A valine sits in a loop between helices on our target, a Cro/CI family transcriptional regulator from Alphaproteobacteria. It offers an antibody two things: a greasy side chain to lean on and a backbone to hydrogen-bond with.

Target sequence: MRRRNMDLRLVVGANIRALREARGVPQDELAHVAEIHPTYLSGIENGKRNISLRVLERLAAALVVSEAELVRRKNQ

Starting antibody Fv: VH: QVQLVQSGAEVKKPGASVKVSCKASGYTFTYYYINWMRQAPGQGLEWMGWIKVAKGETTYADKFQGRVTFTLDTSISTAYMELSRLRSDDTAVYYCARAFKVQAPLDYWGQGTLVTVSS VL: DVVMTQSPLSLPVTLGQPASISCRSSQSLLNEFGVDVLHWYLQKPGQSPQLLIYLVSKRSSGVPDRFSGSGSGTDFTLKISRVEAEDVGVYYCMQTLQDPYTFGQGTKLEIK

Folding the sequences together gives this model.
């Protein structure tokens, strides 16, 4: 039986949103610090954007987490 | 452009209090924390604590707990640090600096405020 | 408290030569999200500190690429590939992992 893996864009989007919300950070504040447009960040969090490694790096730095944490699948 | 402009130098006697201001411009003041540091003459840097501008929540280093108070006037984008019961070993340059969140770097610093405590 | 120890404390360097500054923490600076929370500052003579490197290896805006940072855990290094006259000042490492935030003692870089 083949396992179905969630689209990585959805994984990354959900991880970013969860980390941001756990730290009480509004979406527009994270976008400002990561030097991306708030509409673009909204699309990222909803899994609708295919982001560059540079954008991933900026988001990880702003959240003070590793890039690995942003791509980590949470279903052990 | 991001700026943090601090109030001018102060001379105080032992037992007095001092209040240093830090006026922010060029960014959204409420998105950031303000950290306070000091540097005694010829010495290194010492962290005193932070204030979360959006909520007024504070953390003070244990060494200063009970003598230092951080406050805000968000209507003029200004943070304040008040240190009471001054001693001669409180003579230092006091700095404010901003950070996006806890654990983030202090990316912009004020110019510093010399506080001299002498009898 | 996390103790930050820098070496050397005094660093005379010939213009155009490389420089290296070590920072060691008394405990790991790795946070629960896999990042070492270590930053480098330069305090030029008569000025306030300025951020050079954050999160070990990321250059702050406007910092020349001759500055680089590396390390992990408890052992961190700042390197300047070619020292210029404007690099004179005191270099501090800083941890922001846990309160109280702490600085190294400083490394005074001088030309000659």
């Amino acid at each position: 039986m083949r396992r179905r893996n969630m689209d990585l864009r959805l994984v990354v989007g959900a991880n970013i949103r969860a980390l941001r919300e756990a730290r009480g950070v509004p979406q527009d504040e994270l976008a400002h610090v990561a030097e991306i447009h708030p509409t673009y960040l909204s699309g990222i969090e909803n899994g609708k954007r295919n982001i560059s490694l540079r954008v991933l790096e900026r988001l990880a730095a702003a959240l003070v987490v590793s890039e690995a944490e942003l791509v980590r699948r949470k279903n052990q | 452009q991001v700026q943090l402009v601090q109030s001018g130098a102060e001379v105080k006697k032992p037992g007095a209090s001092v209040k240093v201001s830090c006026k922010a411009s060029g960014y959204t003041f409420t998105y950031y924390y303000i950290n306070w540091m000091r540097q005694a003459p010829g010495q290194g840097l010492e962290w005193m604590g932070w204030i979360k501008v959006a909520k007024g929540e504070t953390t003070y280093a244990d060494k200063f707990q009970g003598r230092v108070t951080f406050t805000l006037d968000t209507s003029i984008s200004t943070a304040y640090m008040e240190l009471s019961r001054l001693r001669s070993d409180d003579t230092a340059v006091y700095y404010c600096a901003r950070a996006f969140k806890v654990q983030a770097p202090l990316d912009y610093w004020g110019q510093g405020t010399l506080v001299t405590v002498s009898s | 408290d996390v103790v930050m120890t820098q070496s050397p404390l005094s660093l005379p360097v010939t213009l155009g030569q490389p420089a290296s500054i070590s920072c060691r923490s008394s405990q790991s600076l790795l946070n629960e999200f896999g990042v070492d929370v270590l930053h480098w500052y330069l305090q030029k003579p008569g000025q306030s500190p300025q951020l050079l490197i954050y999160l070990v290896s990321k250059r702050s805006s406007g910092v020349p690429d001759r500055f680089s940072g590396s390390g992990s855990g408890t052992d961190f290094t700042l390197k300047i590939s070619r020292v210029e006259a404007e690099d004179v000042g005191v270099y501090y490492c800083m941890q922001t992992l846990q309160d109280p935030y702490t600085f190294g003692q400083g490394t005074k870089l001088e030309i000659k």

All structures and binding outcomes here come from computation, not measurement. Numbering runs sequentially along each chain, with no antibody scheme, making our valine Val64. Antibody residues are marked heavy or light; all others are the target's.

We begin with heavy F100L, replacing a CDR-H3 phenylalanine that rests against target Glu29 and Val33. Against the starting design, it is predicted to leave a much poorer binder. No reliable pose emerges, so contacts cannot tell us why.

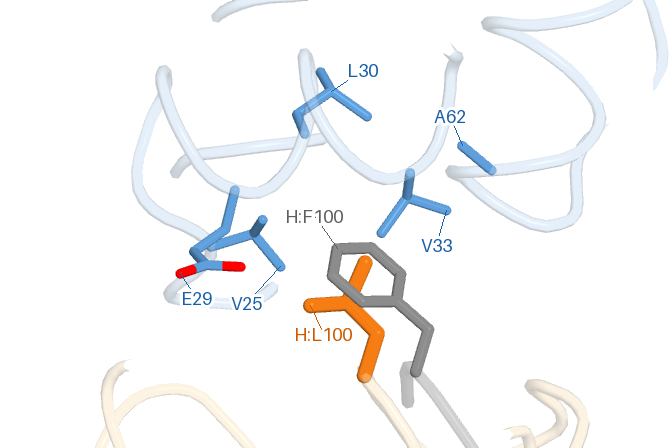
Heavy F100L near target Glu29 and Val33, with the old side chain gray, the new one orange and target residues blue. Here and below, any dashes link polar atoms that lie close in one sampled model; the discussion ignores those that don't recur across predictions.

The next design combines heavy Y31K, light N31I and light G34L. The tyrosine hydrogen-bonds to target Asp28, the asparagine bonds to Val64's backbone, and the glycine grazes Ser66. The computed verdict is a large setback. The pose is uncertain; losing both hydrogen bonds could be responsible.

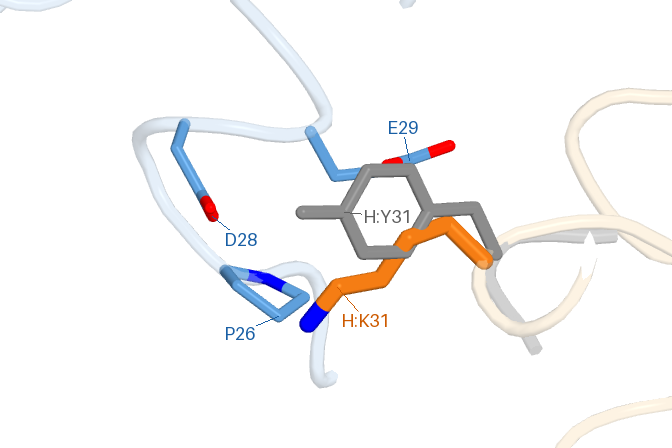
Heavy Y31K beside target Pro26, Asp28 and Glu29.

Now come heavy F100N, heavy K101Q and light L55I. The phenylalanine meets target Glu29 and Val33, the lysine Arg23 and Val64, and the leucine Ala61. This design is predicted to outperform the start and becomes the running best. Heavy Asn100 touches Val33 and bonds to Ala62's backbone, heavy Gln101 keeps the lysine's packing, and light Ile55 finds no consistent partner. Removing a positive charge beside Arg23 plausibly helps, though the three substitutions share the credit.

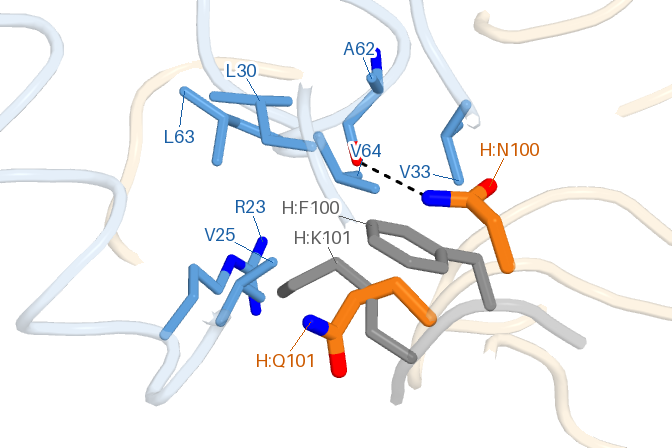
Heavy K101Q and F100N among target Arg23, Val33, Ala62 and Val64.

Heavy Y27L and light K58S replace a tyrosine that skims target His32 and a lysine salt-bridged to Glu57 and Glu67. The prediction: a worse binder. Heavy Leu27 still skims His32, but light Ser58 hardly reaches Glu67, and heavy Asn100 loses its backbone bond. The missing salt bridges are a likely cost.

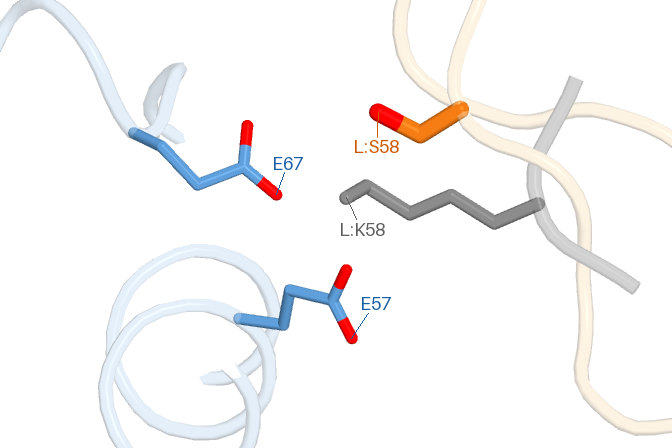
Light K58S with target Glu57 and Glu67.

Heavy Y31D changes the tyrosine that bonds to target Asp28 and lies against Glu29 and His32. The substitution sharply reduces predicted affinity. There is no dependable pose, but a short, negative side chain probably suits these two acidic neighbors poorly.

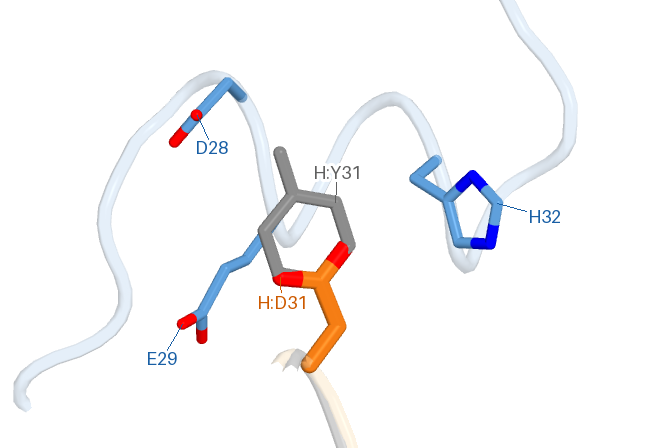
Heavy Y31D, overlaid on the earlier design's pose, with target Asp28, Glu29 and His32.

Heavy Q101I and Q103L make two glutamines hydrophobic. The first packs against target Arg23 and Val64, and the second hydrogen-bonds to Arg23. Their modelled effect is to weaken binding greatly. The antibody cannot be placed with confidence; leucine's inability to keep that hydrogen bond may matter.

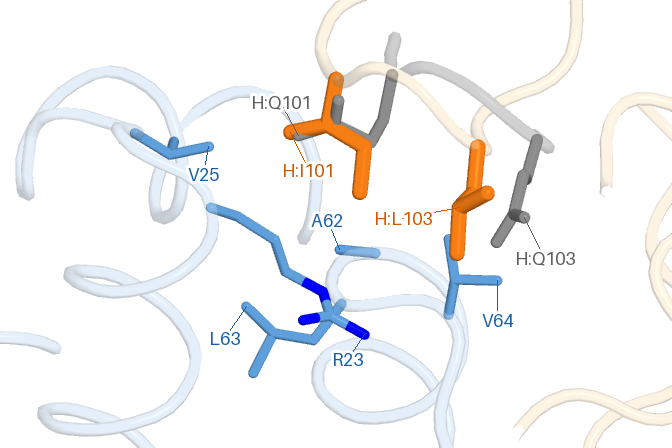
Heavy Q101I and Q103L near target Arg23, Leu63 and Val64.

Heavy Q101I returns alongside light F33Y, in CDR-L1, where the phenylalanine contacts target Leu19, Arg23 and Val65. Against the running best, the pair is predicted to give a better binder, and both carry forward. Heavy Ile101 packs against Leu63 and Val64, while the backbone of heavy Val102 gains a bond to Arg23. Light Tyr33 keeps the ring contacts and a backbone bond with Ser66. A closer hydrophobic match may explain the gain, but neither substitution is isolated.

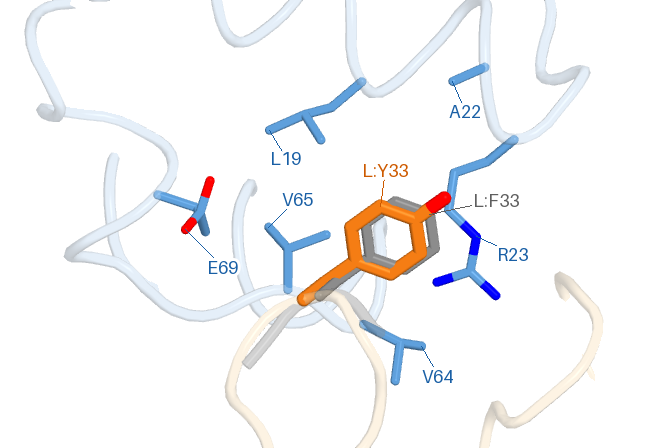
Light F33Y among target Leu19, Arg23, Val65 and Glu69.

Heavy Q103G removes a glutamine now only brushing target Arg23 and Val64, while light Y33F takes the hydroxyl off the ring lying on Leu19, Arg23 and Val65. In sum, a major predicted setback. No trustworthy pose results. Glycine might loosen CDR-H3, or the hydroxyl might matter.

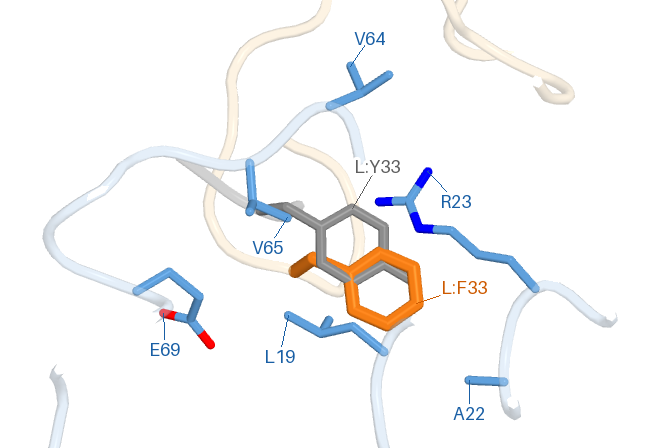
Light Y33F among target Leu19, Arg23, Val65 and Glu69.

Heavy N100L and light N31H replace asparagines bonded to the target backbone, at Ala62 and Val64 respectively. This design is expected to underperform the running best. Heavy Leu100 packs against Val25 and Val33, while light His31 only grazes Arg23 and Val64. Both backbone bonds vanish, and either loss could contribute.

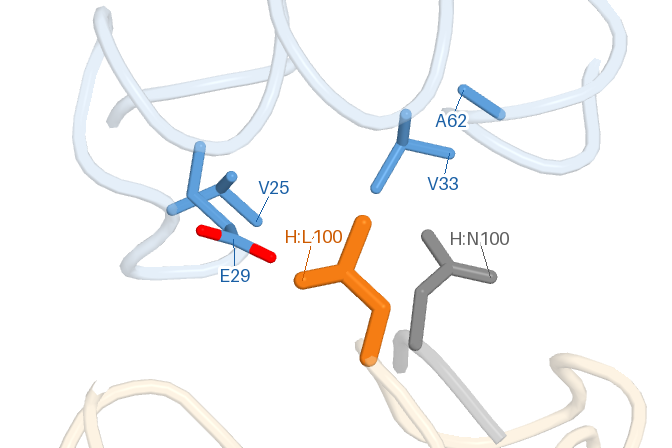
Heavy N100L with target Val25, Val33 and Ala62.

Next are heavy Q103E, light V35L and light V37L. Light Val35 lies along target Val64, Val65 and Ser66; the other two make only glancing contact. The computed result: a far worse binder. Without a credible pose, crowding by the larger leucines is only a guess.

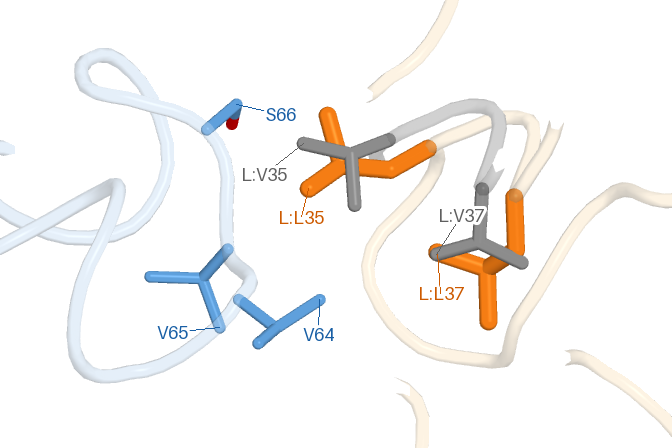
Light V35L and V37L beside target Val64, Val65 and Ser66.

Light V35Q alone changes the valine on that same target loop. The substitution reduces predicted affinity. Glutamine keeps the packing and even adds a hydrogen bond to Val65's backbone, so the contacts do not explain the loss. Burying a flexible, polar side chain may cost more than the bond repays.

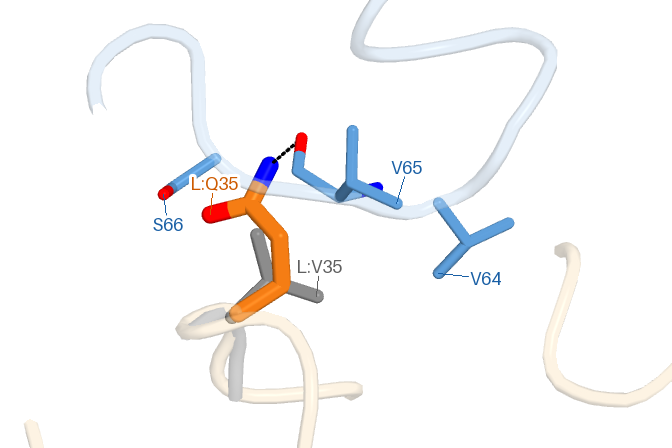
Light V35Q beside target Val64, Val65 and Ser66.

Heavy Y31K and light Y33G remove two rings, one meeting target Asp28, Glu29 and His32, the other Leu19, Arg23 and Val65. Their predicted effect is to weaken binding severely. The pose shifts, leaving heavy Lys31 with only His32 and light Gly33 with only its backbone bond to Ser66. A new salt bridge from heavy Lys52 to Glu29 apparently cannot replace the lost packing.

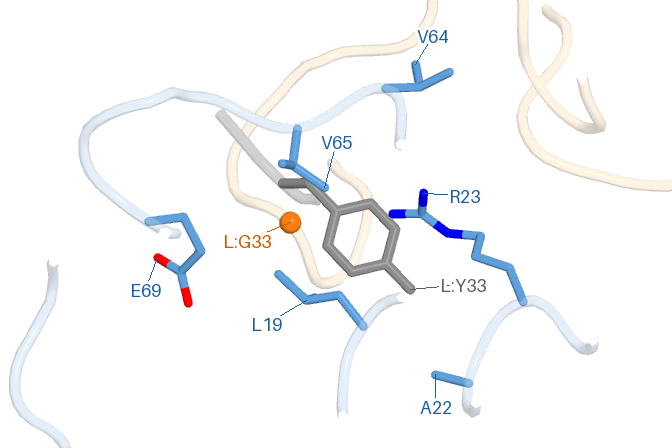
Light Y33G among target Leu19, Arg23 and Val65.

Light N31H now appears by itself, replacing the asparagine bonded to target Val64's backbone. Against the running best, it is predicted to leave a far poorer binder. Histidine merely brushes Arg23, suggesting that the small amide's hydrogen bond is important.

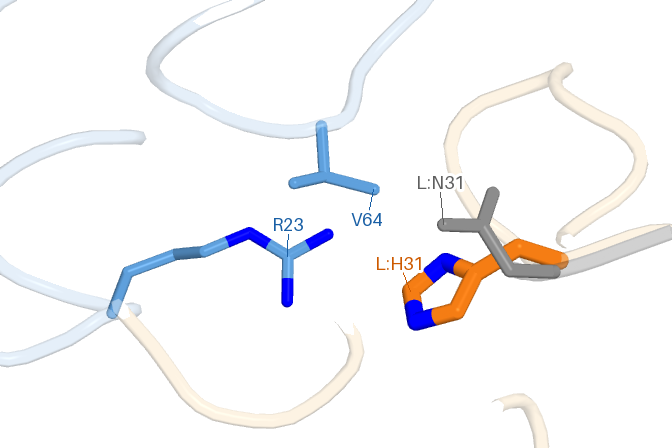
Light N31H with target Arg23 and Val64.

Light K58R swaps the lysine bridging target Glu57 and Glu67 for another positive residue. The modelled verdict is a roughly neutral change, and lysine stays. Arginine bridges only Glu67, so one salt bridge may suffice here.

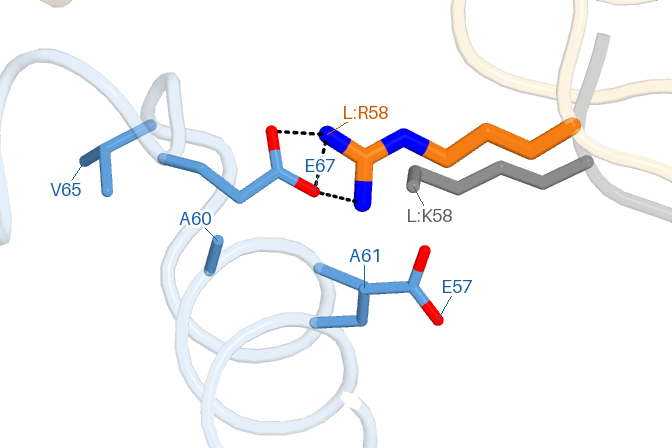
Light K58R near target Glu57, Ala61 and Glu67.

Heavy N100L, on its own, replaces the asparagine that touches target Val33 and bonds to Ala62's backbone. This design is predicted to outperform the running best and takes its place. Leucine settles against Val25. Nearby, heavy Tyr31 trades Asp28 and His32 for Pro26, and heavy Tyr32 gains a hydrogen bond to Glu29. This arrangement seems to outweigh the lost bonds, and points to light N31H as the liability in their earlier pairing. Leucine here fared badly in the starting design, so its value appears to depend on the substitutions made since.

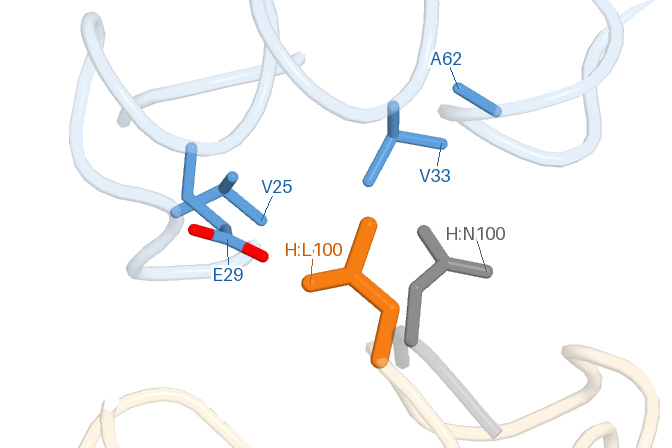
Heavy N100L with target Val25, Glu29, Val33 and Ala62.

Heavy Y31K and light I55A replace a tyrosine lying on target Pro26 and Glu29 and an isoleucine now touching Ala61 and Val64. The prediction: a much worse binder. Heavy Lys31 forms salt bridges with Asp28 and Glu29, but light Ala55 has no lasting contact, heavy Tyr32 loses Glu29, and heavy Leu100 moves from Val25 to Val33. Matching charges seemingly fails to compensate.

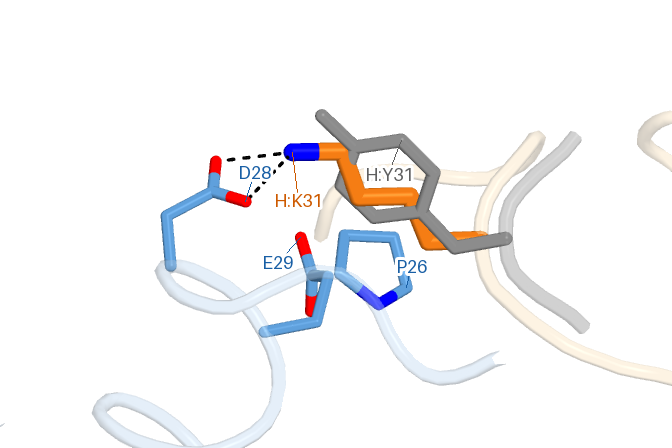
Heavy Y31K beside target Pro26, Asp28 and Glu29.

Heavy L100V shortens the leucine resting on target Val25. The substitution lowers expected affinity. Valine contacts Val33 instead, and heavy Tyr32 loses its bond to Glu29, although heavy Tyr31 regains Asp28. Valine probably lacks the reach to hold leucine's arrangement.

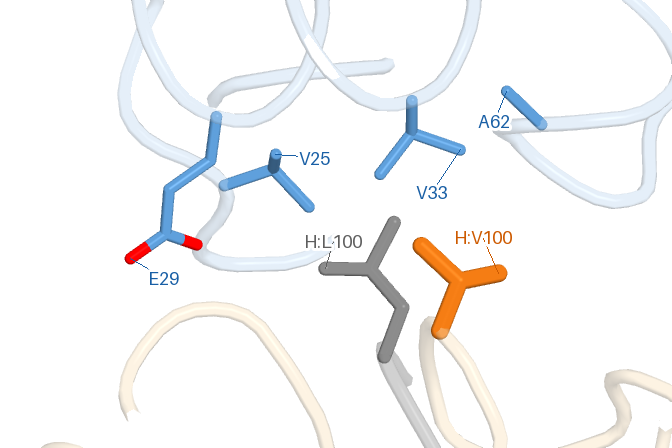
Heavy L100V with target Val25, Glu29 and Val33.

The best design overall differs from the start by heavy F100L and K101I and light F33Y and L55I. It is predicted to bind far better, with moderate confidence in the modelled interface.

Final sequence: VH: QVQLVQSGAEVKKPGASVKVSCKASGYTFTYYYINWMRQAPGQGLEWMGWIKVAKGETTYADKFQGRVTFTLDTSISTAYMELSRLRSDDTAVYYCARALIVQAPLDYWGQGTLVTVSS VL: DVVMTQSPLSLPVTLGQPASISCRSSQSLLNEYGVDVLHWYLQKPGQSPQLLIYIVSKRSSGVPDRFSGSGSGTDFTLKISRVEAEDVGVYYCMQTLQDPYTFGQGTKLEIK

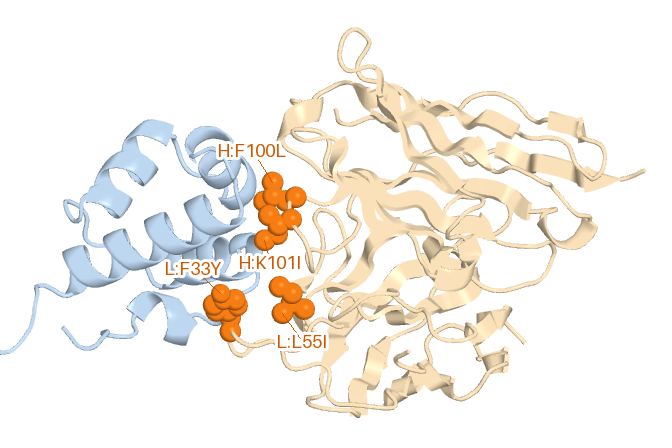
The whole final complex, with the target pale blue, the antibody pale orange and side chains that differ from the start as orange spheres.

So what does this target want? Around its Val64 loop, the predictions favor a small amide at light 31 to bond with the backbone, a compact valine at light 35, and a tyrosine at light 33 to cover Leu19 and Val65. Isoleucines at heavy 101 and light 55 both pack against Val64, though these, like that tyrosine, were only tested in combinations. A positive side chain at light 58 suits target Glu57 and Glu67. Across the site, the favored arrangement has heavy Tyr31 and Tyr32 against Glu29 and, once the other substitutions are present, heavy Leu100 reaching Val25.

The predictions argue against stripping away the contacting tyrosine rings, placing an acid at heavy 31, or enlarging light Asn31 or Val35. More tentatively, they favor keeping heavy Gln103 and avoiding a positive charge beside target Arg23.